Side-chain substitutions at the interface of a nanobody and a SnoaL-like polyketide cyclase

The starting design is a nanobody that sets all three of its complementarity-determining regions (CDRs) against a SnoaL-like polyketide cyclase from Pseudomonadota, covering a helix and the neighboring strands and loops. All structures and outcomes described here come from computational prediction, with no experimental measurement behind them.

Target sequence: MSDNANIQLARRWFEDVWNRRHDATVHELLHAEAVGHLEGADVHGVNEFLAARAALLGAFPDLRVTLESVIGQGDDVVVRWSATATHRGADLGLAPSNRAVGFRGISWFRFADGRIVEGWDAWNQGGLLASLQAVA

Starting nanobody: DVQLVESGGGLVQPGGSLRLSCAASGDILAIVSAGWYRQAPGKQRELVATIGFFNRINYADSVKGRFTISRDNAKNTVYLQMNSLRPEDTAVYYCNAKVLTDTGEKENYWGQGTLVTVSS

The predicted pose of the binder on its target:
Amino acid sequence: MSDNANIQLARRWFEDVWNRRHDATVHELLHAEAVGHLEGADVHGVNEFLAARAALLGAFPDLRVTLESVIGQGDDVVVRWSATATHRGADLGLAPSNRAVGFRGISWFRFADGRIVEGWDAWNQGGLLASLQAVA
Amino acid sequence: DVQLVESGGGLVQPGGSLRLSCAASGDILAIVSAGWYRQAPGKQRELVATIGFFNRINYADSVKGRFTISRDNAKNTVYLQMNSLRPEDTAVYYCNAKVLTDTGEKENYWGQGTLVTVSS
Repeated sequence: MSDNANIQLARRWFEDVWNRRHDATVHELLHAEAVGHLEGADVHGVNEFLAARAALLGAFPDLRVTLESVIGQGDDVVVRWSATATHRGADLGLAPSNRAVGFRGISWFRFADGRIVEGWDAWNQGGLLASLQAVA
Repeated sequence: DVQLVESGGGLVQPGGSLRLSCAASGDILAIVSAGWYRQAPGKQRELVATIGFFNRINYADSVKGRFTISRDNAKNTVYLQMNSLRPEDTAVYYCNAKVLTDTGEKENYWGQGTLVTVSS
């Protein structure tokens, strides 16, 4: 009966970590040995997650994530989200285009003892970057 | 404090190979992105290759198909495998990395350079 608790932790993850950029929440919610299967790379533990976020925010410093639907069962929570951003930085390997972009995805979280122990992201990062490269 | 140290340079004949390494040490949490640059005598420093956290890679046209950039996040190290070397590849090779420091800031660092000489 932790479905509601894990759902609220997943909502807090996106709001605090991605929208407000609160590093304390990363340390609180992410298990020290957690594995994140992000689109484009796996990350192991807090430091690699923080570096991945720094890279994404270094390309999209105004990134905002909206949660469209959140469902949970047992230790698992799945979030359908959308995002808006402006391509203002080079940290994903493309010169800044200054284009406004929108994209969407799904993230799967597995929890243990109130912490994320494993996560999976699926979104069309390759398609987004290809569209930015074709114009740059 | 953060330091980037290049190694693996040296003298090699045309057609030979070298592997450069760039190890980041000090108050670092992780490498966010990195690249290799080179400067031949009398020329401006030029980009050779870059690698992002998500392994998006770019190469200068002059090295495509011959050079391979890679990274080992566990060791905070970036590599440049240089094959089919030519005299025009002679230069000092510099590592550049954007790192996430232990205070949570992104900072950019340069190494001191390692000399690669390709001559018959």

Residues are numbered sequentially along each chain, not by an antibody convention. In CDR1, L29 and V32 lie along the target helix between N47 and A55. In CDR2, F53 and F54 meet both that helix and the adjoining strands, R56 reaches target L129, and N58 hydrogen-bonds to the backbone of target G93. In CDR3, L100 rests on target L50, while K98 and K106 form salt bridges with target D91. Each variant is made from, and compared with, the best design so far, called the parent sequence.

The first variant, V32Y, replaces a CDR1 valine that sits against target A51, A54 and A55. Predicted binding is far weaker, and no reliable pose emerges. These alanines probably let the helix approach too closely to leave room for a tyrosine ring.

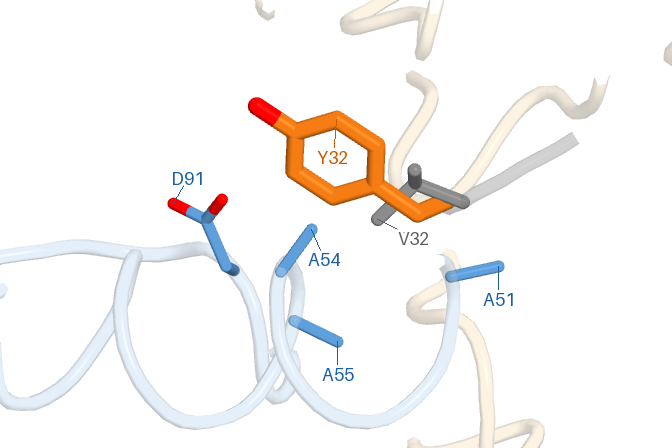
V32Y is shown with target A51, A54, A55 and D91, with the old side chain gray, the new one orange and target residues blue. Each close-up shows one of several predicted models, with close polar atoms joined by dashes; some don't hold up in repeat predictions, and the text doesn't count them.

A30L enlarges a CDR1 alanine that only grazes target N47 and A51. The variant ranks worse. The leucine reaches target E48 and A51, but among other shifts, binder F53 leaves target A41 and binder K106 loses its hydrogen bond to the target A54 backbone. The added bulk may nudge the nanobody out of register.

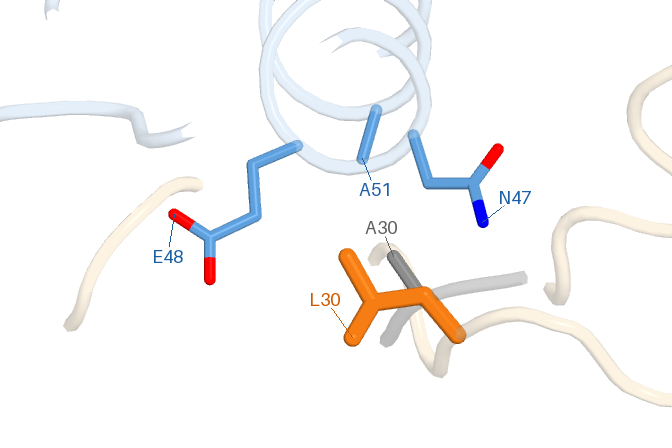
A30L is shown with target N47, E48 and A51.

R56F puts an aromatic ring in place of the CDR2 arginine that lies against target L129. Predicted binding is essentially unchanged, and the substitution is not kept. The phenylalanine merely brushes target L92, suggesting that the arginine's contact contributes little here.

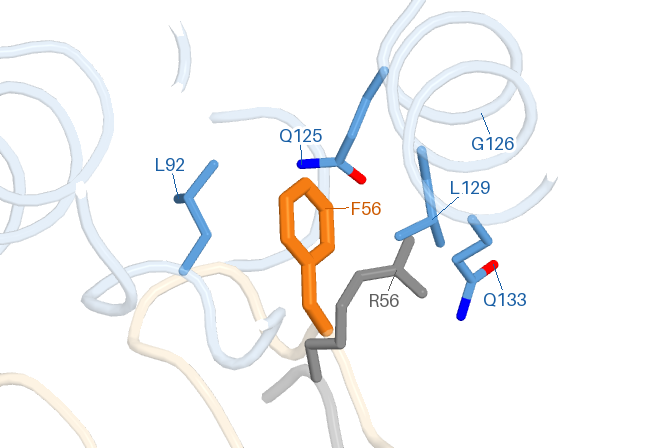
R56F is shown with target L92, Q125, G126, L129 and Q133.

In CDR2, F53D replaces a ring that spans target A41 and V43 on the strand side and E48, A51 and A52 on the helix. It is computed to be highly unfavorable, and the nanobody cannot be placed with confidence. Aspartate would remove nonpolar packing and bring a negative charge near target E48.

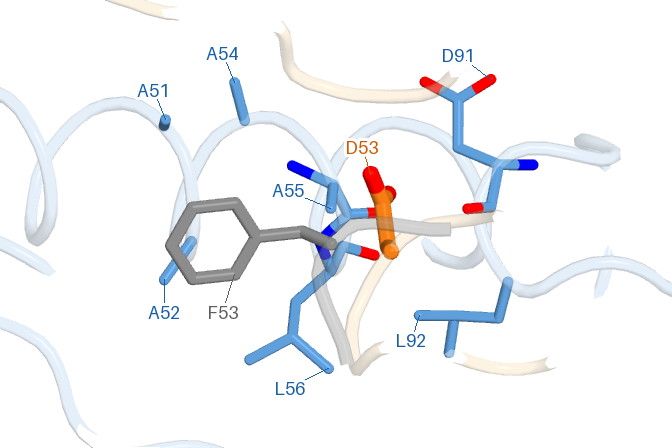
F53D is overlaid on the parent pose, with target A51, A52, A54, A55, L56, D91 and L92.

F53Y adds a hydroxyl to the same ring between strand and helix. This is predicted to weaken binding. Tyrosine retains most of the packing and hydrogen-bonds to the target E48 backbone, but loses target A41. The new bond apparently does not repay the cost of accommodating a polar group.

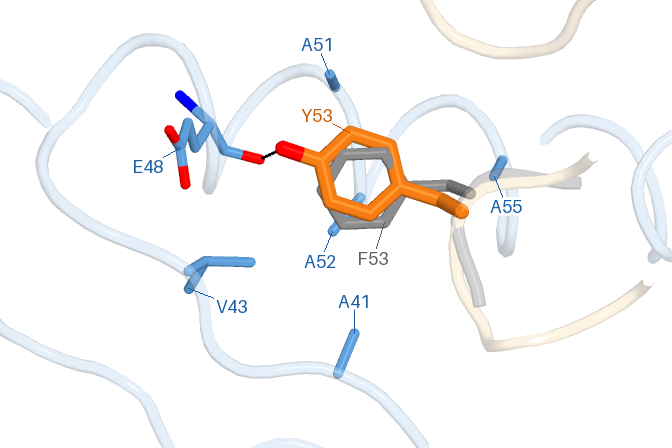
F53Y is shown with target A41, V43, E48, A51, A52 and A55.

F53L offers that same patch a smaller, aliphatic side chain. It ranks far worse. Leucine touches only target A51 and A52, and neighboring binder F54 loses target G40 and A41. Hydrophobicity alone thus seems insufficient: the site appears to need the reach of a flat, nonpolar ring.

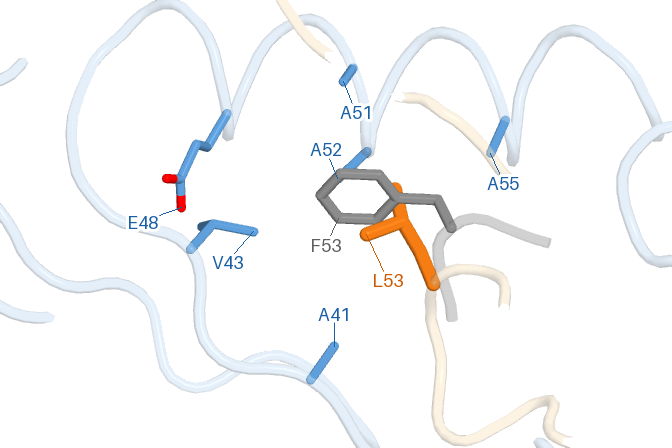
F53L is shown with target A41, V43, E48, A51, A52 and A55.

L29N+V32Y+F53L changes the CDR1 leucine that contacts target N47, along with the valine on the helical alanines and the ring between strand and helix. Predicted binding is much weaker, with no dependable pose. V32Y and F53L are each very unfavorable alone, so nothing can be concluded about L29N.

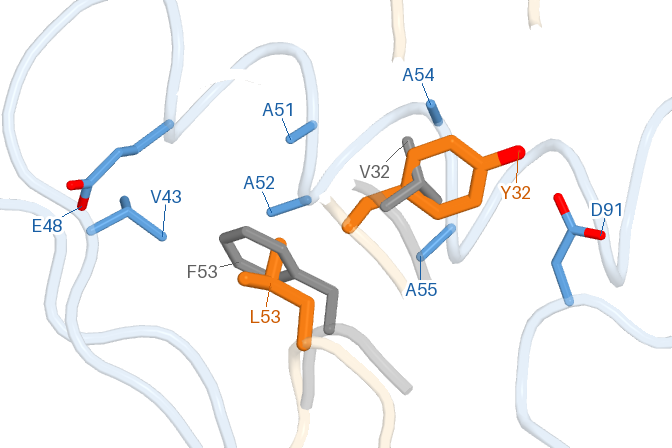
F53L and V32Y are shown with target V43, E48, A51, A52, A54, A55 and D91.

L100A shortens the CDR3 leucine resting on target L50. The substitution is computed to be strongly unfavorable. Alanine makes no persistent contact, and binder K106 loses both its salt bridge to target D91 and its hydrogen bond to the target A54 backbone. The leucine may therefore position CDR3 as well as cover nonpolar surface.

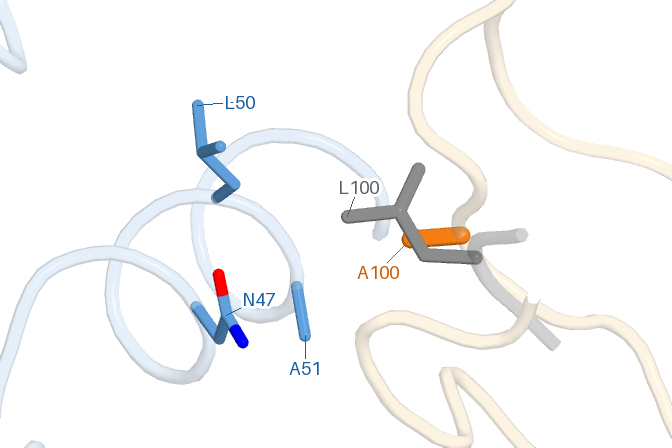
L100A is shown with target N47, L50 and A51.

F54R replaces the CDR2 phenylalanine nestled among target L38, G40, A41, A52, A55, L56 and L92. The variant ranks far worse and has no trustworthy pose. This hydrophobic pocket probably offers nothing to compensate for stripping water from a charged side chain.

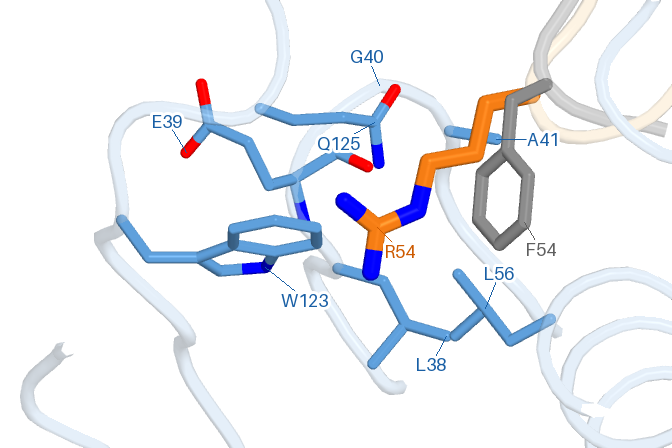
F54R is overlaid on the parent pose, with target L38, E39, G40, A41, L56, W123 and Q125.

V32E introduces an acid where valine meets target A51, A54 and A55. It is predicted to weaken binding greatly, again leaving the pose uncertain. Together with V32Y, this suggests that the alanine surface prefers a compact, nonpolar partner.

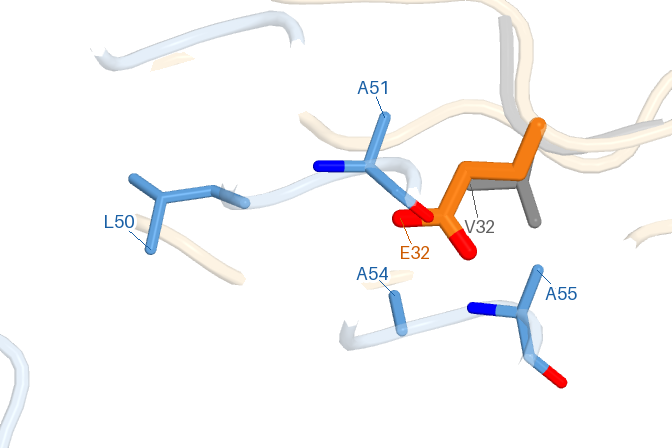
V32E is overlaid on the parent pose, with target L50, A51, A54 and A55.

I28G removes a CDR1 side chain that has no lasting contact with the target. The variant ranks better and becomes the parent sequence. The glycine backbone hydrogen-bonds to target N47, and binder A30 takes over from L29 in packing against that residue. Removing the isoleucine plausibly lets the loop settle differently against the helix.

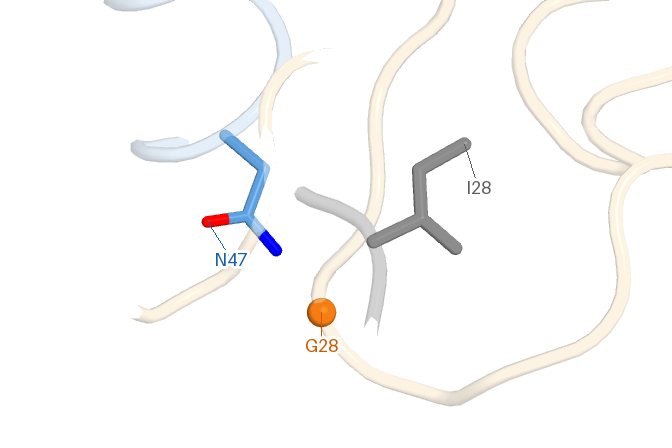
I28G is shown with target N47, the earlier binder overlaid on the variant's pose.

A30R places a long, charged side chain at the alanine now touching target N47. Predicted binding is far weaker, and no convincing pose is found. As with leucine at this position, a lack of room is the likely cause.

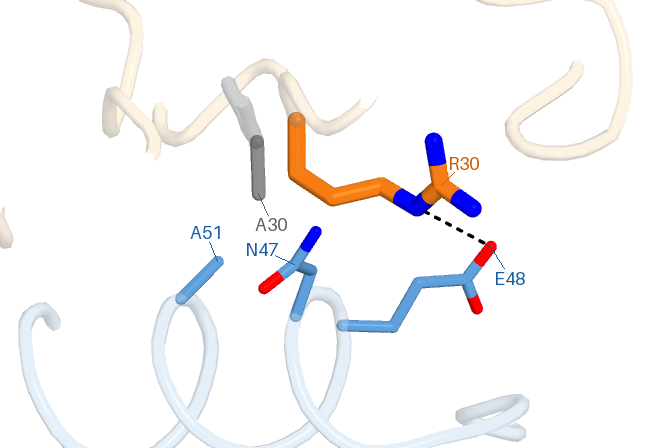
A30R is shown with target N47, E48 and A51.

N108D alters a CDR3 asparagine that does not consistently touch the target. The ranking is about the same, and the parent sequence stands. Aspartate also stays out of contact, which probably explains the indifference.

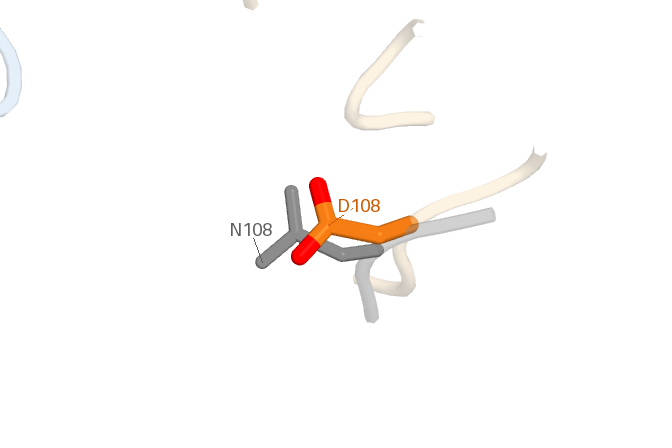
N108D is shown, with no target residue near enough to draw.

T103D adds an acid at another CDR3 position lacking stable target contact. It is computed to be neutral and is not carried forward. The aspartate finds no steady partner, so it presumably adds little in this setting.

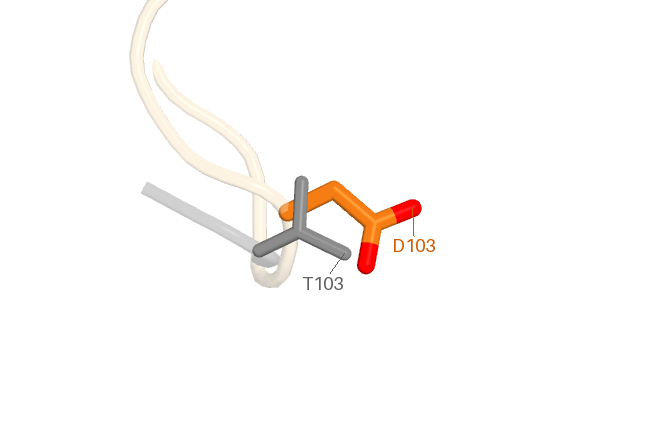
T103D is shown, with no target residue close enough to include.

G28A adds a methyl group to the glycine whose backbone bonds to target N47. This is predicted to strengthen binding, and the variant becomes the parent sequence. The hydrogen bond disappears and alanine has no steady contact, but binder L29 and L100 now pack against target N47, and binder F53 regains target E48. Since alanine outranks glycine and glycine outranks isoleucine, a small side chain may shape the loop without crowding it.

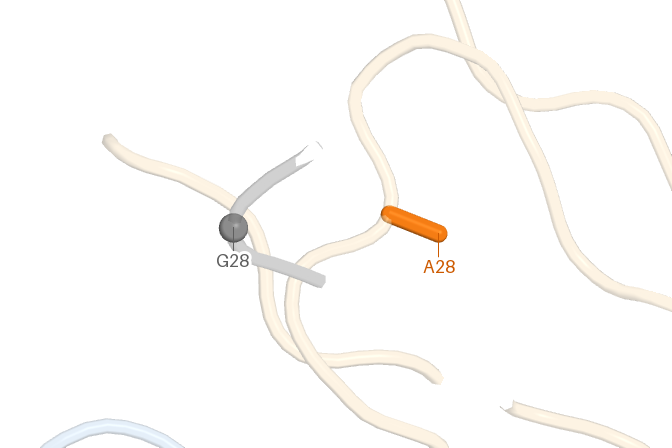
G28A is shown with the earlier binder overlaid on the variant's pose and no target residue within drawing range.

R56V+T103D+G104S replaces the CDR2 arginine, which in this parent touches target L129 and hydrogen-bonds to target Q133, and two CDR3 residues with no sustained contact. The combination is computed to be favorable and is adopted as the parent sequence. Binder V56 rests on target G93. Binder D103 lies against target D23, H27 and L50 and hydrogen-bonds to H27, while binder S104 hydrogen-bonds to target D23. Binder K106 also regains its salt bridge to target D91. The extended polar contact may outweigh the repulsion between binder D103 and target D23, but this variant cannot apportion credit among the substitutions.

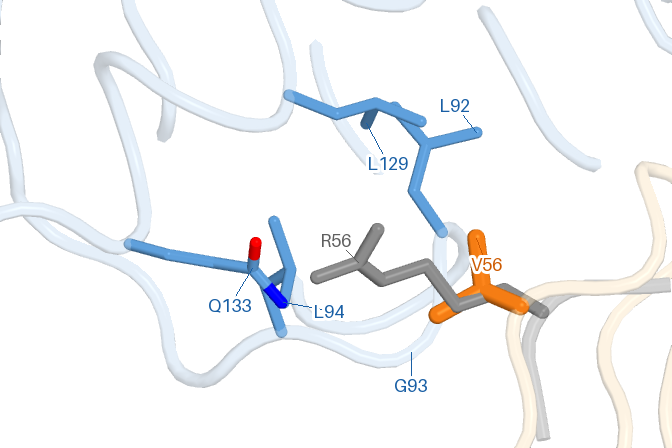
R56V is shown with target L92, G93, L94, L129 and Q133.

D103T restores threonine where the aspartate meets target D23, H27 and L50. The variant ranks worse, so aspartate stays. Threonine holds none of those contacts, which supports a contribution from D103, perhaps through its bond to target H27. Because T103D was neutral earlier, its value appears to depend on the intervening substitutions, with adjacent S104 a plausible but untested partner.

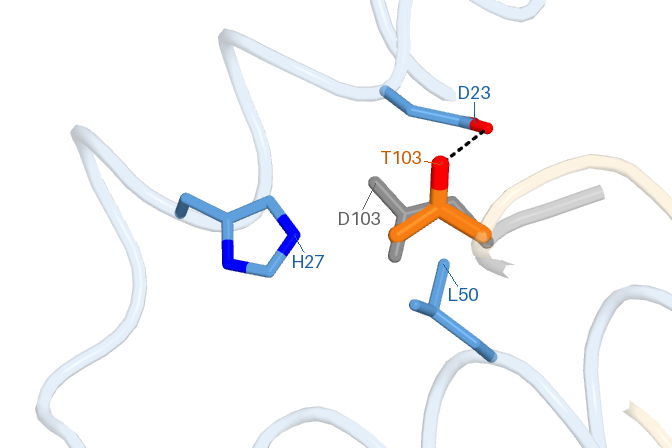
D103T is shown with target D23, H27 and L50.

The best design overall carries I28A+R56V+T103D+G104S relative to the start. It ranks far better than the starting nanobody, and its interface is predicted with confidence.

Final nanobody: DVQLVESGGGLVQPGGSLRLSCAASGDALAIVSAGWYRQAPGKQRELVATIGFFNVINYADSVKGRFTISRDNAKNTVYLQMNSLRPEDTAVYYCNAKVLTDDSEKENYWGQGTLVTVSS

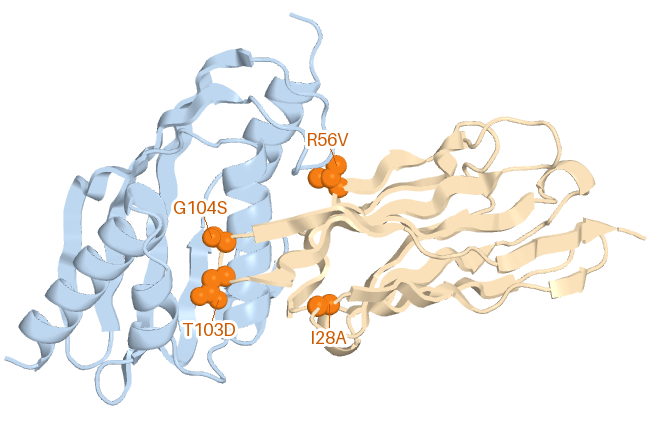
The final complex is shown with the target pale blue, the binder pale orange and side chains that differ from the start as orange spheres.

Taken together, the predictions favor a closely fitted nonpolar core. On the binder, this means phenylalanine at 53 to span the target's strand and helix, phenylalanine at 54 in the leucine-lined pocket, a compact valine at 32 against the helical alanines, and leucine at 100 on target L50. Around this core, the best design keeps binder K98 and K106 paired with target D91, and binder N58 bonded to the target G93 backbone, although these positions were never varied.

The predictions also favor alanine at binder positions 28 and 30 and, in the company of V56 and S104, an aspartate at 103 that reaches target H27. Binder positions 56 and 108 appear comparatively tolerant. The changes to avoid in the binder are bulk at 30 or 32, charge at 32, 53 or 54, a smaller or hydroxylated side chain at 53, and truncation at 100.